# Editing a minibinder against a glutathione transferase

The target is a glutathione transferase from Poales, or possibly one domain of it.

Target sequence: MAPVKVFGPAMSTNVARVLVCLEEVGAEYEVVNINLQAKEHKGPELLARNPFGQIPAFQDGDVVLFESRAIAKYVLRKYKSADADLLREGNLREAAMVDVWTEVEAHQYNPALSPVVYECLIGPAMRGVPTNQKVVDESLEKLRKVLEVYEARLATSKYLAGDFLSFADLNHFPYSFYFMATPHAPLFDSFPHVKAWWERLMARPSMKKLGASMAAAASANKP

Starting minibinder sequence: GLSEEEKEKIRKIIRKLLEIIRKLLKKAEKGEADEKTWELIKKLLDISIKLFRKVRDEDNSGDISLSLFAIIVQVYYYYNKRLSQ

The two are predicted to dock like this:
């Protein structure tokens, strides 16, 4: 059987969201690199798989998907096992909590955190745009308020959706990983339960493997 | 605008600046970077980013973009490590 294919560079945040889910379920997969600098994502082959011309795209035989969070849920359903039940769809209350905290990541956490990543790292490196400190400061203030909510939740729950790992937690990996590479990583030191939660996630084999790969790609250039 | 020949000259300058920053980061890795070293790293990086904006091009800039990404991550890593002592 052919492995599922993920289209996009492995170091891209939304690609890494899919990859961490594939690693957690022990799935075999292939990363098909897409050269963003050459605008391959706007070419006919990527547009046939994602009509918005964005990465990632995904293929499992005749199933073609886009939207990293939807792709992630597909792979978590396909490869569900007793040891990797990350959507908890057999228990309505647990599944609802996974959905709540998945939506919190998408609509509260990511909008507060990702502008810091873009301004400090992606904008300068990909577009040559200097960091806009006003945007960073405004985003950090929003992020601090979100982390207060996370701190209260994680004071009484080992993971976001409950005392079990789920997609709600995994969904945070790629942007949080790059946020920790910014000068603003120490913000998490003010939130000890959030920090402990993040450290538990980063201790997992899946995130160690992908974090090392993302860091190696960032360090690959030599004189 | 700039001609392609002028852009390529600037790209060569950027690559030299990034090489210098890499050498300074080796001092930081060894714990040998003082405040003047960090000020120079920041200044050279700022110049590199501004020059890159002038010559960024989807076909000819991928090596510089990857180098900038790597260097920015390393700068933050070693600077934060120095502060945490």
């Amino acid at each position: 059987m052919a492995p599922v294919k993920v289209f996009g560079p492995a170091m891209s945040t939304n690609v890494a969201r899919v990859l961490v889910c594939l690693e957690e379920v022990g799935a075999e997969y292939e990363v098909v690199n897409i050269n963003l600098q050459a605008k391959e994502h706007k070419g006919p082959e990527l547009l046939a798989r994602n009509p918005f011309g964005q990465i990632p795209a995904f293929q499992d035989g005749d199933v073609v998907l886009f939207e990293s969070r939807a792709i992630a849920k597909y792979v978590l359903r396909k490869y569900k096992s007793a040891d990797a039940d990350l959507l908890r769809e057999g228990n309505l209350r647990e599944a609802a909590m996974v959905d709540v905290w998945t939506e919190v990541e998408a609509h509260q956490y990511n909008p507060a955190l990702s502008p810091v990543v873009y301004e400090c790292l992606i904008g300068p490196a990909m577009r040559g745009v200097p960091t806009n400190q006003k945007v960073v400061d405004e985003s950090l203030e929003k992020l601090r308020k979100v982390l207060e909510v996370y701190e209260a939740r994680l004071a009484t729950s080992k993971y976001l959706a409950g005392d079990f790992l789920s997609f709600a937690d995994l969904n945070h990996f790629p942007y949080s990983f790059y946020f920790m590479a910014t000068p603003h990583a120490p913000l998490f030191d003010s939130f000890p339960h959030v920090k402990a939660w993040w450290e538990r996630l980063m201790a997992r084999p899946s995130m160690k493997k992908l974090g090392a790969s993302m860091a190696a790609a960032a360090s690959a250039n030599k004189p | 605008g700039l001609s392609e020949e002028e852009k390529e000259k600037i790209r060569k300058i950027i690559r030299k600046l990034l090489e210098i920053i890499r050498k300074l980061l080796k001092k930081a890795e060894k714990g040998e970077a003082d405040e003047k070293t960090w000020e120079l790293i920041k200044k050279l990086l700022d110049i590199s980013i501004k020059l890159f904006r002038k010559v960024r091009d989807e076909d000819n800039s991928g090596d510089i973009s990857l180098s900038l990404f790597a260097i920015i991550v390393q700068v933050y890593y070693y600077y934060n490590k120095r502060l945490s002592q």

Every structure and binding outcome here comes from computed models of the complex, not from measurement.

## 1. What does isoleucine in place of Ala70 do?

This edit to the binder's third helix is computed to be unfavorable, so the starting sequence remains the working design. Ala70 rests against the target's Ala218. Isoleucine keeps that contact and also reaches target Met11 and Ala217, but the binder's neighboring Phe69 loses touch with target Leu121. The larger, branched side chain may shift how the helix sits, costing more than its new contacts return.

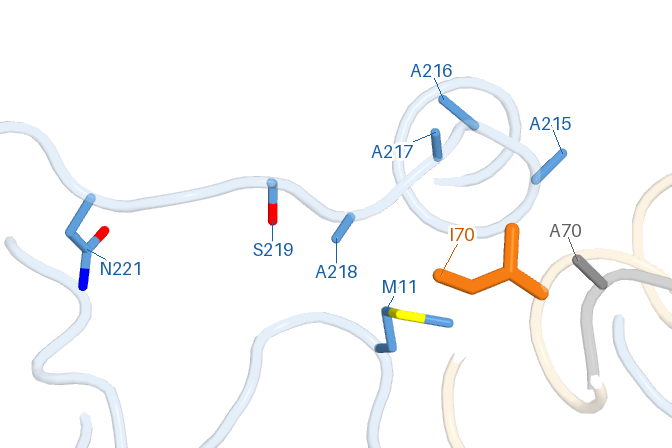
Isoleucine (orange) in place of Ala70 (gray), with target residues in blue, including Met11, Ala217 and Ala218. Dashes in these pictures mark polar contacts in a single prediction; the description keeps to bonds found in a majority of the models.

## 2. How does glutamine in place of Ile49 fare?

Predicted binding is about the same, and the edit is not kept. Ile49, on the binder's second helix, lies against target Pro124 and Gly128, whereas glutamine only grazes Pro124.

Elsewhere, binder Arg56 gains contact with target Gly128, and binder Tyr77 with target Phe177. The binder's Phe52, Glu58 and Ile72 part from the target's Arg127, Lys39 and Ala125, respectively. These gains and losses may roughly cancel.

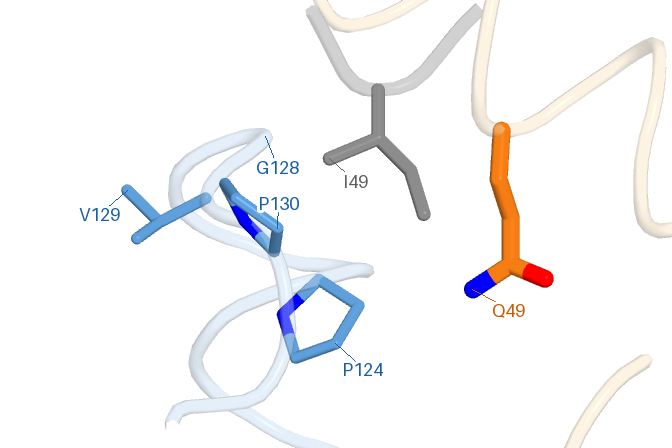
Glutamine in place of Ile49, beside target Pro124, Gly128, Val129 and Pro130.

## 3. What happens with aspartate in place of Leu66?

The variant is predicted to bind far more weakly and is set aside. Leu66, on the binder's third helix, only brushes target Asn221, so its direct contacts do not explain the loss. With aspartate, the binder cannot be placed reliably on the target, leaving no new contacts to compare. Aspartate is charged and forms helices less readily than leucine, and either property could unsettle this stretch of the binder.

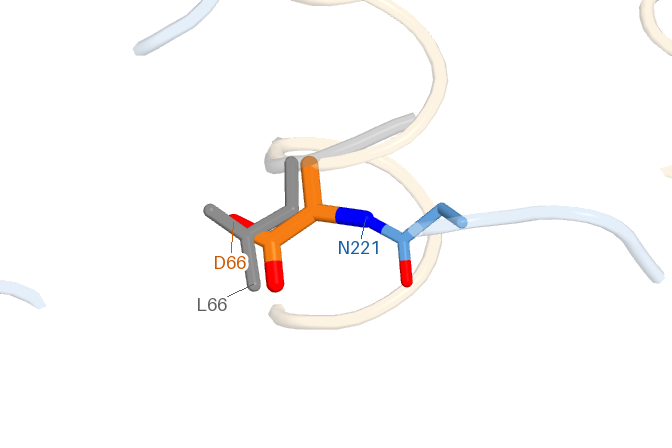
Aspartate in place of Leu66, with target Asn221.

## 4. What comes of phenylalanine in place of Arg56?

Tighter binding is predicted, and this variant becomes the working design. Arg56, in the loop after the binder's second helix, touches target Arg127. Phenylalanine spreads along target Met126, Arg127 and Gly128. A plausible reading is that the ring covers this stretch better while removing a positive charge beside the target's arginine.

The gain comes even though binder Ile49, Phe52 and Arg53 lose their respective contacts with target Pro124, Arg127 and Gly128.

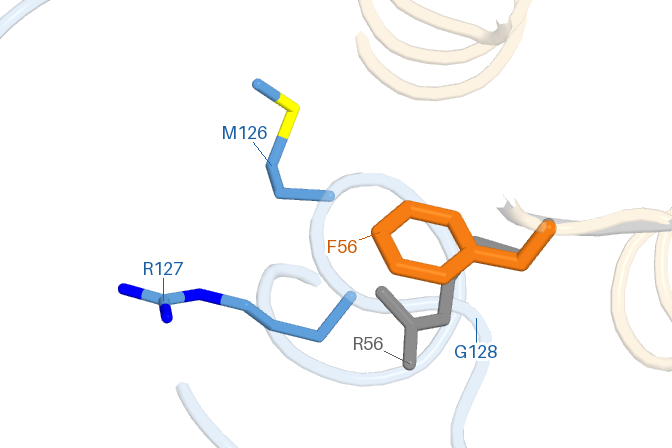
Phenylalanine in place of Arg56, with the old binder laid onto the new pose beside target Met126, Arg127 and Gly128.

## 5. What does proline in place of Gly62 do?

The edit is computed to be roughly neutral and is not carried forward. Early in the binder's third helix, glycine and proline alike make only glancing contact with target Gln37. Proline restricts the backbone and often breaks helices, but it is commonly tolerated in a first turn, which may be the case here.

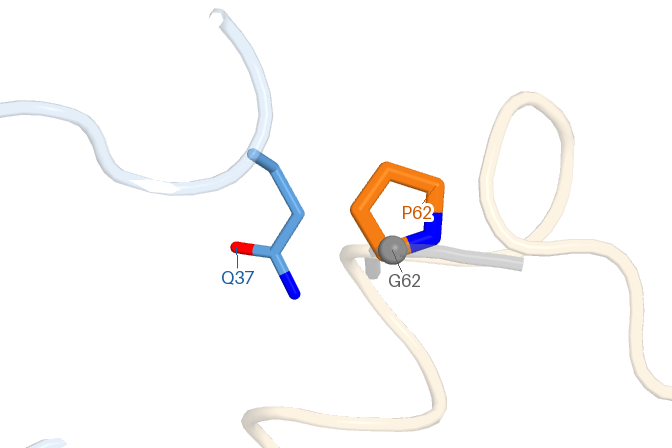
Proline in place of Gly62, near target Gln37.

## 6. How does methionine in place of Ile41 fare?

It is computed to be favorable, so Met41 joins Phe56 in the working design. Neither side chain at this position on the binder's second helix makes lasting contact with the target, so the contacts do not explain the gain. Unbranched, flexible methionine might help the binder's own helices settle together, but that is conjecture.

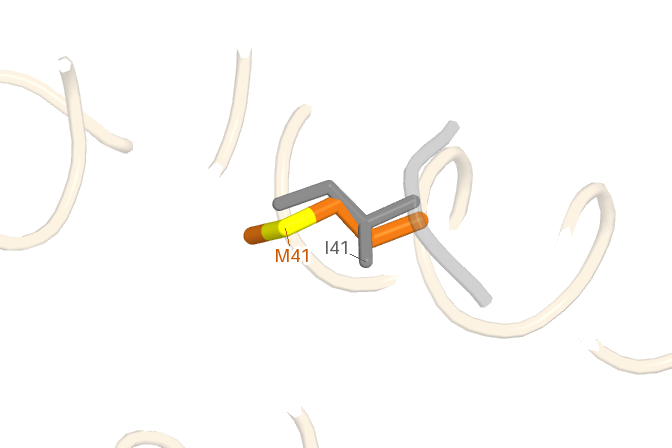
Methionine in place of Ile41, with no target residue close enough to be drawn.

## 7. What happens with methionine in place of Phe69?

Binding is predicted to be much weaker, and the working design retains Phe69. From the binder's third helix, the ring nestles among target Met11, Leu121, Ala125, Met126 and Tyr178, a largely hydrophobic patch. Methionine loses Met11 while keeping the others, and a new contact between binder Val73 and target Phe177 does not make up the difference. The patch seems to suit a broad, rigid ring, with hydrophobic character alone falling short.

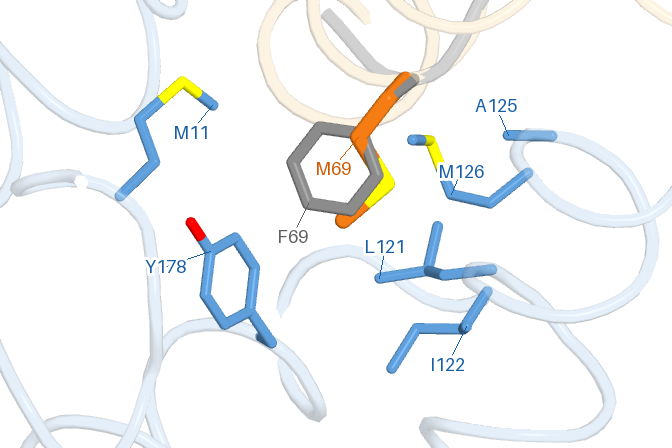
Methionine in place of Phe69, among target Met11, Leu121, Ile122, Ala125, Met126 and Tyr178.

## 8. What comes of glutamate in place of Asn80?

This edit is computed to be strongly unfavorable and is dropped. Asn80, late in the binder's third helix, hydrogen-bonds to the backbone of target Met180 and Thr182 and leans on target Ala185. Glutamate holds only the Ala185 contact, although binder Val73 again picks up target Phe177.

Asparagine's amide can both donate and accept hydrogen bonds, while glutamate is longer and, when charged, can only accept them. Losing the backbone bonds is the likely cost.

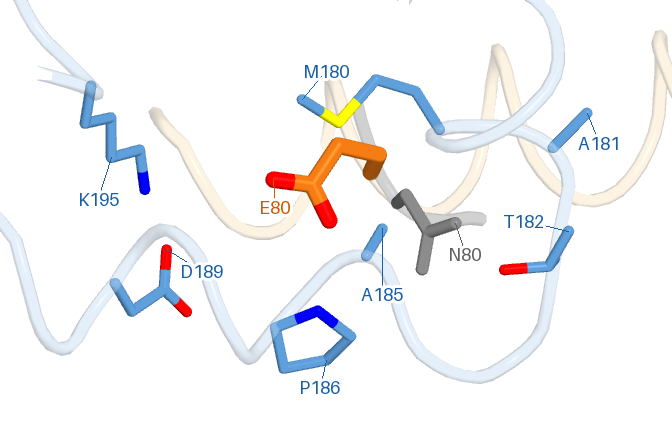
Glutamate in place of Asn80, with target residues including Met180, Thr182, Ala185 and Asp189.

## 9. What does arginine in place of Lys26 do?

It leaves predicted binding essentially unchanged, so Lys26 stays. This position is on the binder's first helix, and neither residue engages the target consistently. Exchanging one long, positive side chain for another probably alters little that the target encounters.

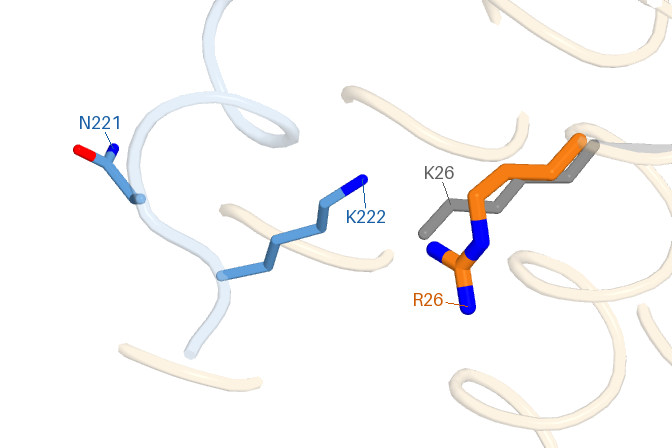
Arginine in place of Lys26, with target Asn221 and Lys222.

## 10. How does tryptophan in place of Gln74 fare?

The variant is predicted to bind much more weakly, and the working design keeps Gln74. This glutamine on the binder's third helix touches target Ala215 and hydrogen-bonds to its backbone. Tryptophan still touches Ala215, but it loses the bond and finds no new partner for its large ring. The site appears to reward a slim polar side chain that can reach the backbone.

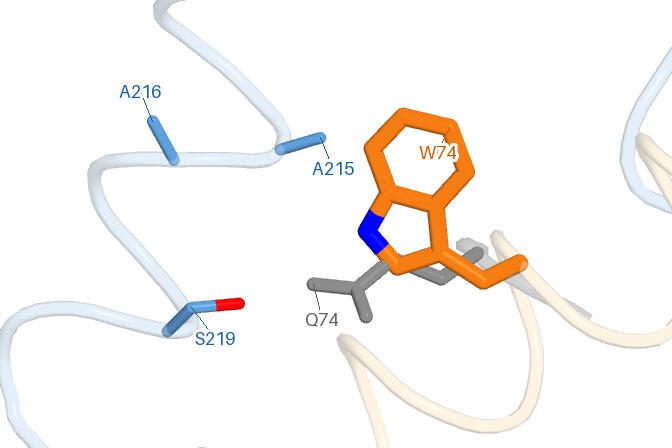
Tryptophan in place of Gln74, beside target Ala215, Ala216 and Ser219.

## 11. What happens with tyrosine in place of Arg22?

The computed effect is negligible, and the edit is left out. In the starting complex, Arg22 on the binder's first helix hydrogen-bonds to the backbone of target Asn221 and touches target Pro223. In the working design it has no persistent target contact, and tyrosine makes none either. There seems to be little left here for an edit to disturb.

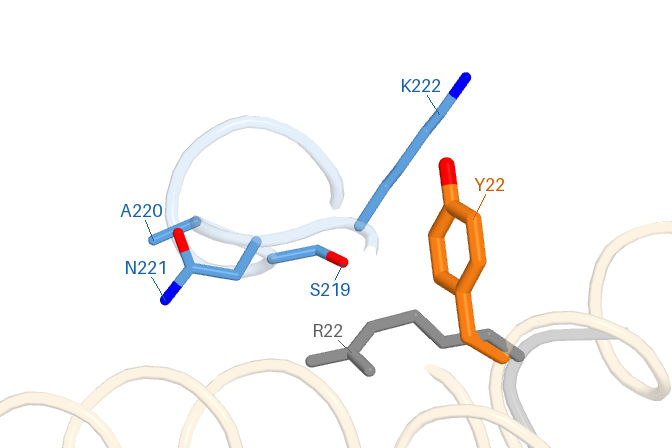
Tyrosine in place of Arg22, with target Ser219, Ala220, Asn221 and Lys222.

## 12. What comes of histidine in place of Tyr76?

Histidine is computed to be highly unfavorable and is not adopted. Tyr76, on the binder's third helix, lies across target Ala181, Thr182 and Pro183, while the smaller histidine reaches only Ala181. One turn along, binder Asn80 also loses its hydrogen bond to the backbone of target Thr182 and its contact with target Ala185. Binder Val73 gains target Phe177 without offsetting the loss. Tyrosine may therefore both cover the target surface and help hold Asn80 in position.

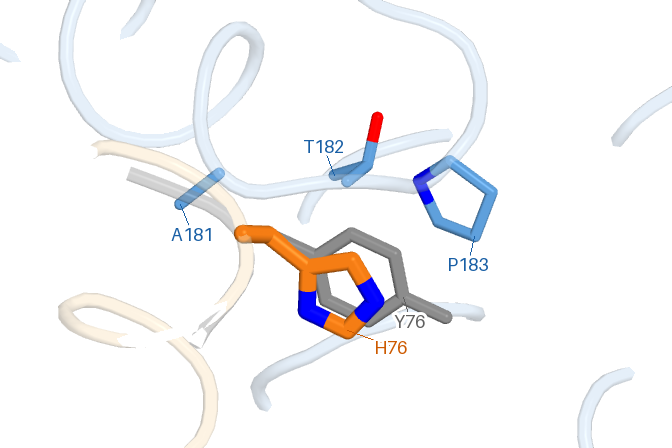
Histidine in place of Tyr76, next to target Ala181, Thr182 and Pro183.

## 13. What does lysine in place of Ile49 do?

This variant is predicted to bind more tightly, and Lys49 enters the working design alongside Met41 and Phe56. By now Ile49, on the binder's second helix, only skims target Pro124, and lysine does the same, so direct contacts do not account for the gain.

Glutamine here is roughly neutral, though in an earlier working design, which suggests that polarity alone is not enough. Lysine's positive charge might help through longer-range attraction or by stabilizing the binder itself.

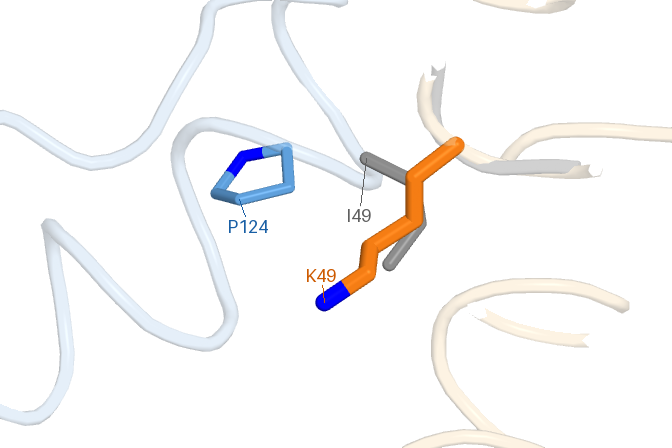
Lysine in place of Ile49, near target Pro124.

## 14. How does isoleucine in place of Phe69 fare?

Far weaker binding is predicted, so Phe69 stays. Like the ring, isoleucine meets target Met11, Leu121, Ala125 and Met126, but it trades target Tyr178 for Ile122. Binder Arg53 also gains contact with target Val129.

Methionine at this position gives up target Met11, and isoleucine gives up target Tyr178. Of the residues tried, only phenylalanine spans both, which may be why it is so strongly preferred.

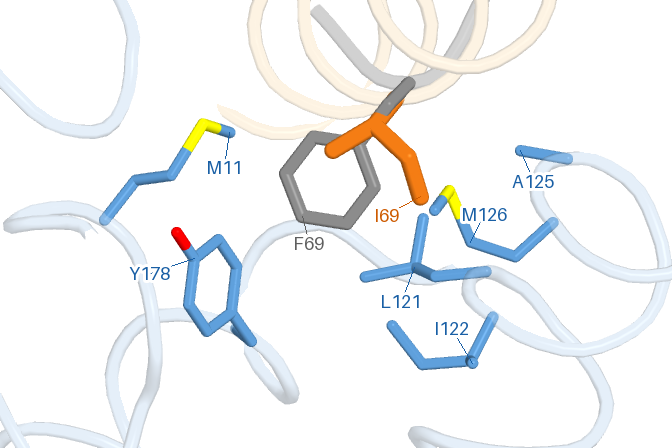
Isoleucine in place of Phe69, among target Met11, Leu121, Ile122, Ala125, Met126 and Tyr178.

## 15. What happens with valine in place of Glu58?

Predicted binding hardly moves, and Glu58 is retained. This binder loop residue has only a faint contact with target Lys39, and valine has a similarly faint one with target Gln37. The glutamate's negative charge apparently contributes little, despite the nearby lysine.

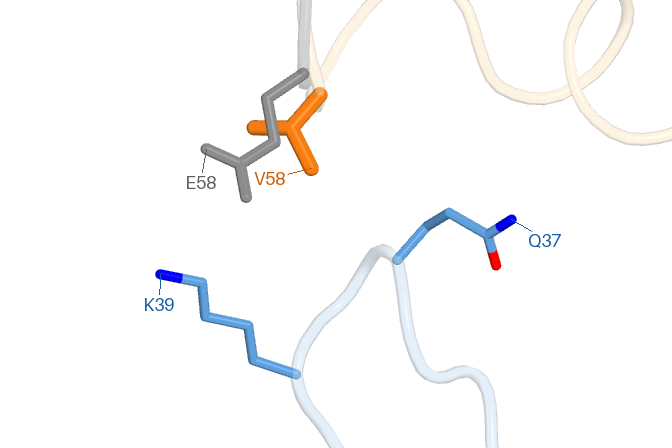
Valine in place of Glu58, with target Gln37 and Lys39.

## The resulting design

The best design overall carries methionine in place of Ile41, lysine in place of Ile49 and phenylalanine in place of Arg56. It is predicted to bind far more tightly than the starting design, and its interface is modelled with confidence.

Final sequence: GLSEEEKEKIRKIIRKLLEIIRKLLKKAEKGEADEKTWELMKKLLDISKKLFRKVFDEDNSGDISLSLFAIIVQVYYYYNKRLSQ

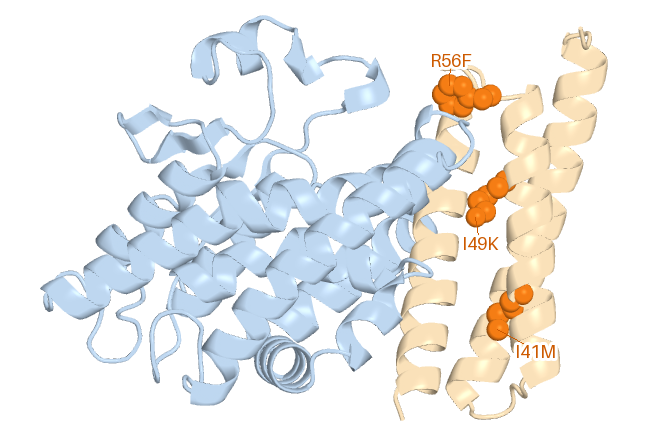
The whole final complex, with the target in pale blue, the binder in pale orange and the side chains that differ from the start as orange spheres.

## What this target wants from a binder

The predictions favor an interface carried by the binder's third helix, with large aromatic rings at positions 69 and 76. Binder Phe69 spans the hydrophobic patch between target Met11 and Tyr178, and binder Tyr76 covers target Ala181 through Pro183. Amides are favored where the target offers backbone hydrogen bonds: binder Gln74 for target Ala215, and binder Asn80 for target Met180 and Thr182. The binder's small Ala70 and hydrophobic Leu66 both meet target Ala218 in the final model, and each fares better than the alternative tried.

Beyond that helix, the predictions favor phenylalanine at binder position 56, against target Met126 through Gly128. They also favor binder Met41 and Lys49, for reasons the contacts leave open. The edits tried at binder positions 22, 26, 58 and 62 make little difference.

On the binder, the predictions argue against aspartate at 66, branched bulk at 70, smaller substitutes for the rings at 69 and 76, and side chains that give up the backbone hydrogen bonds at 74 and 80.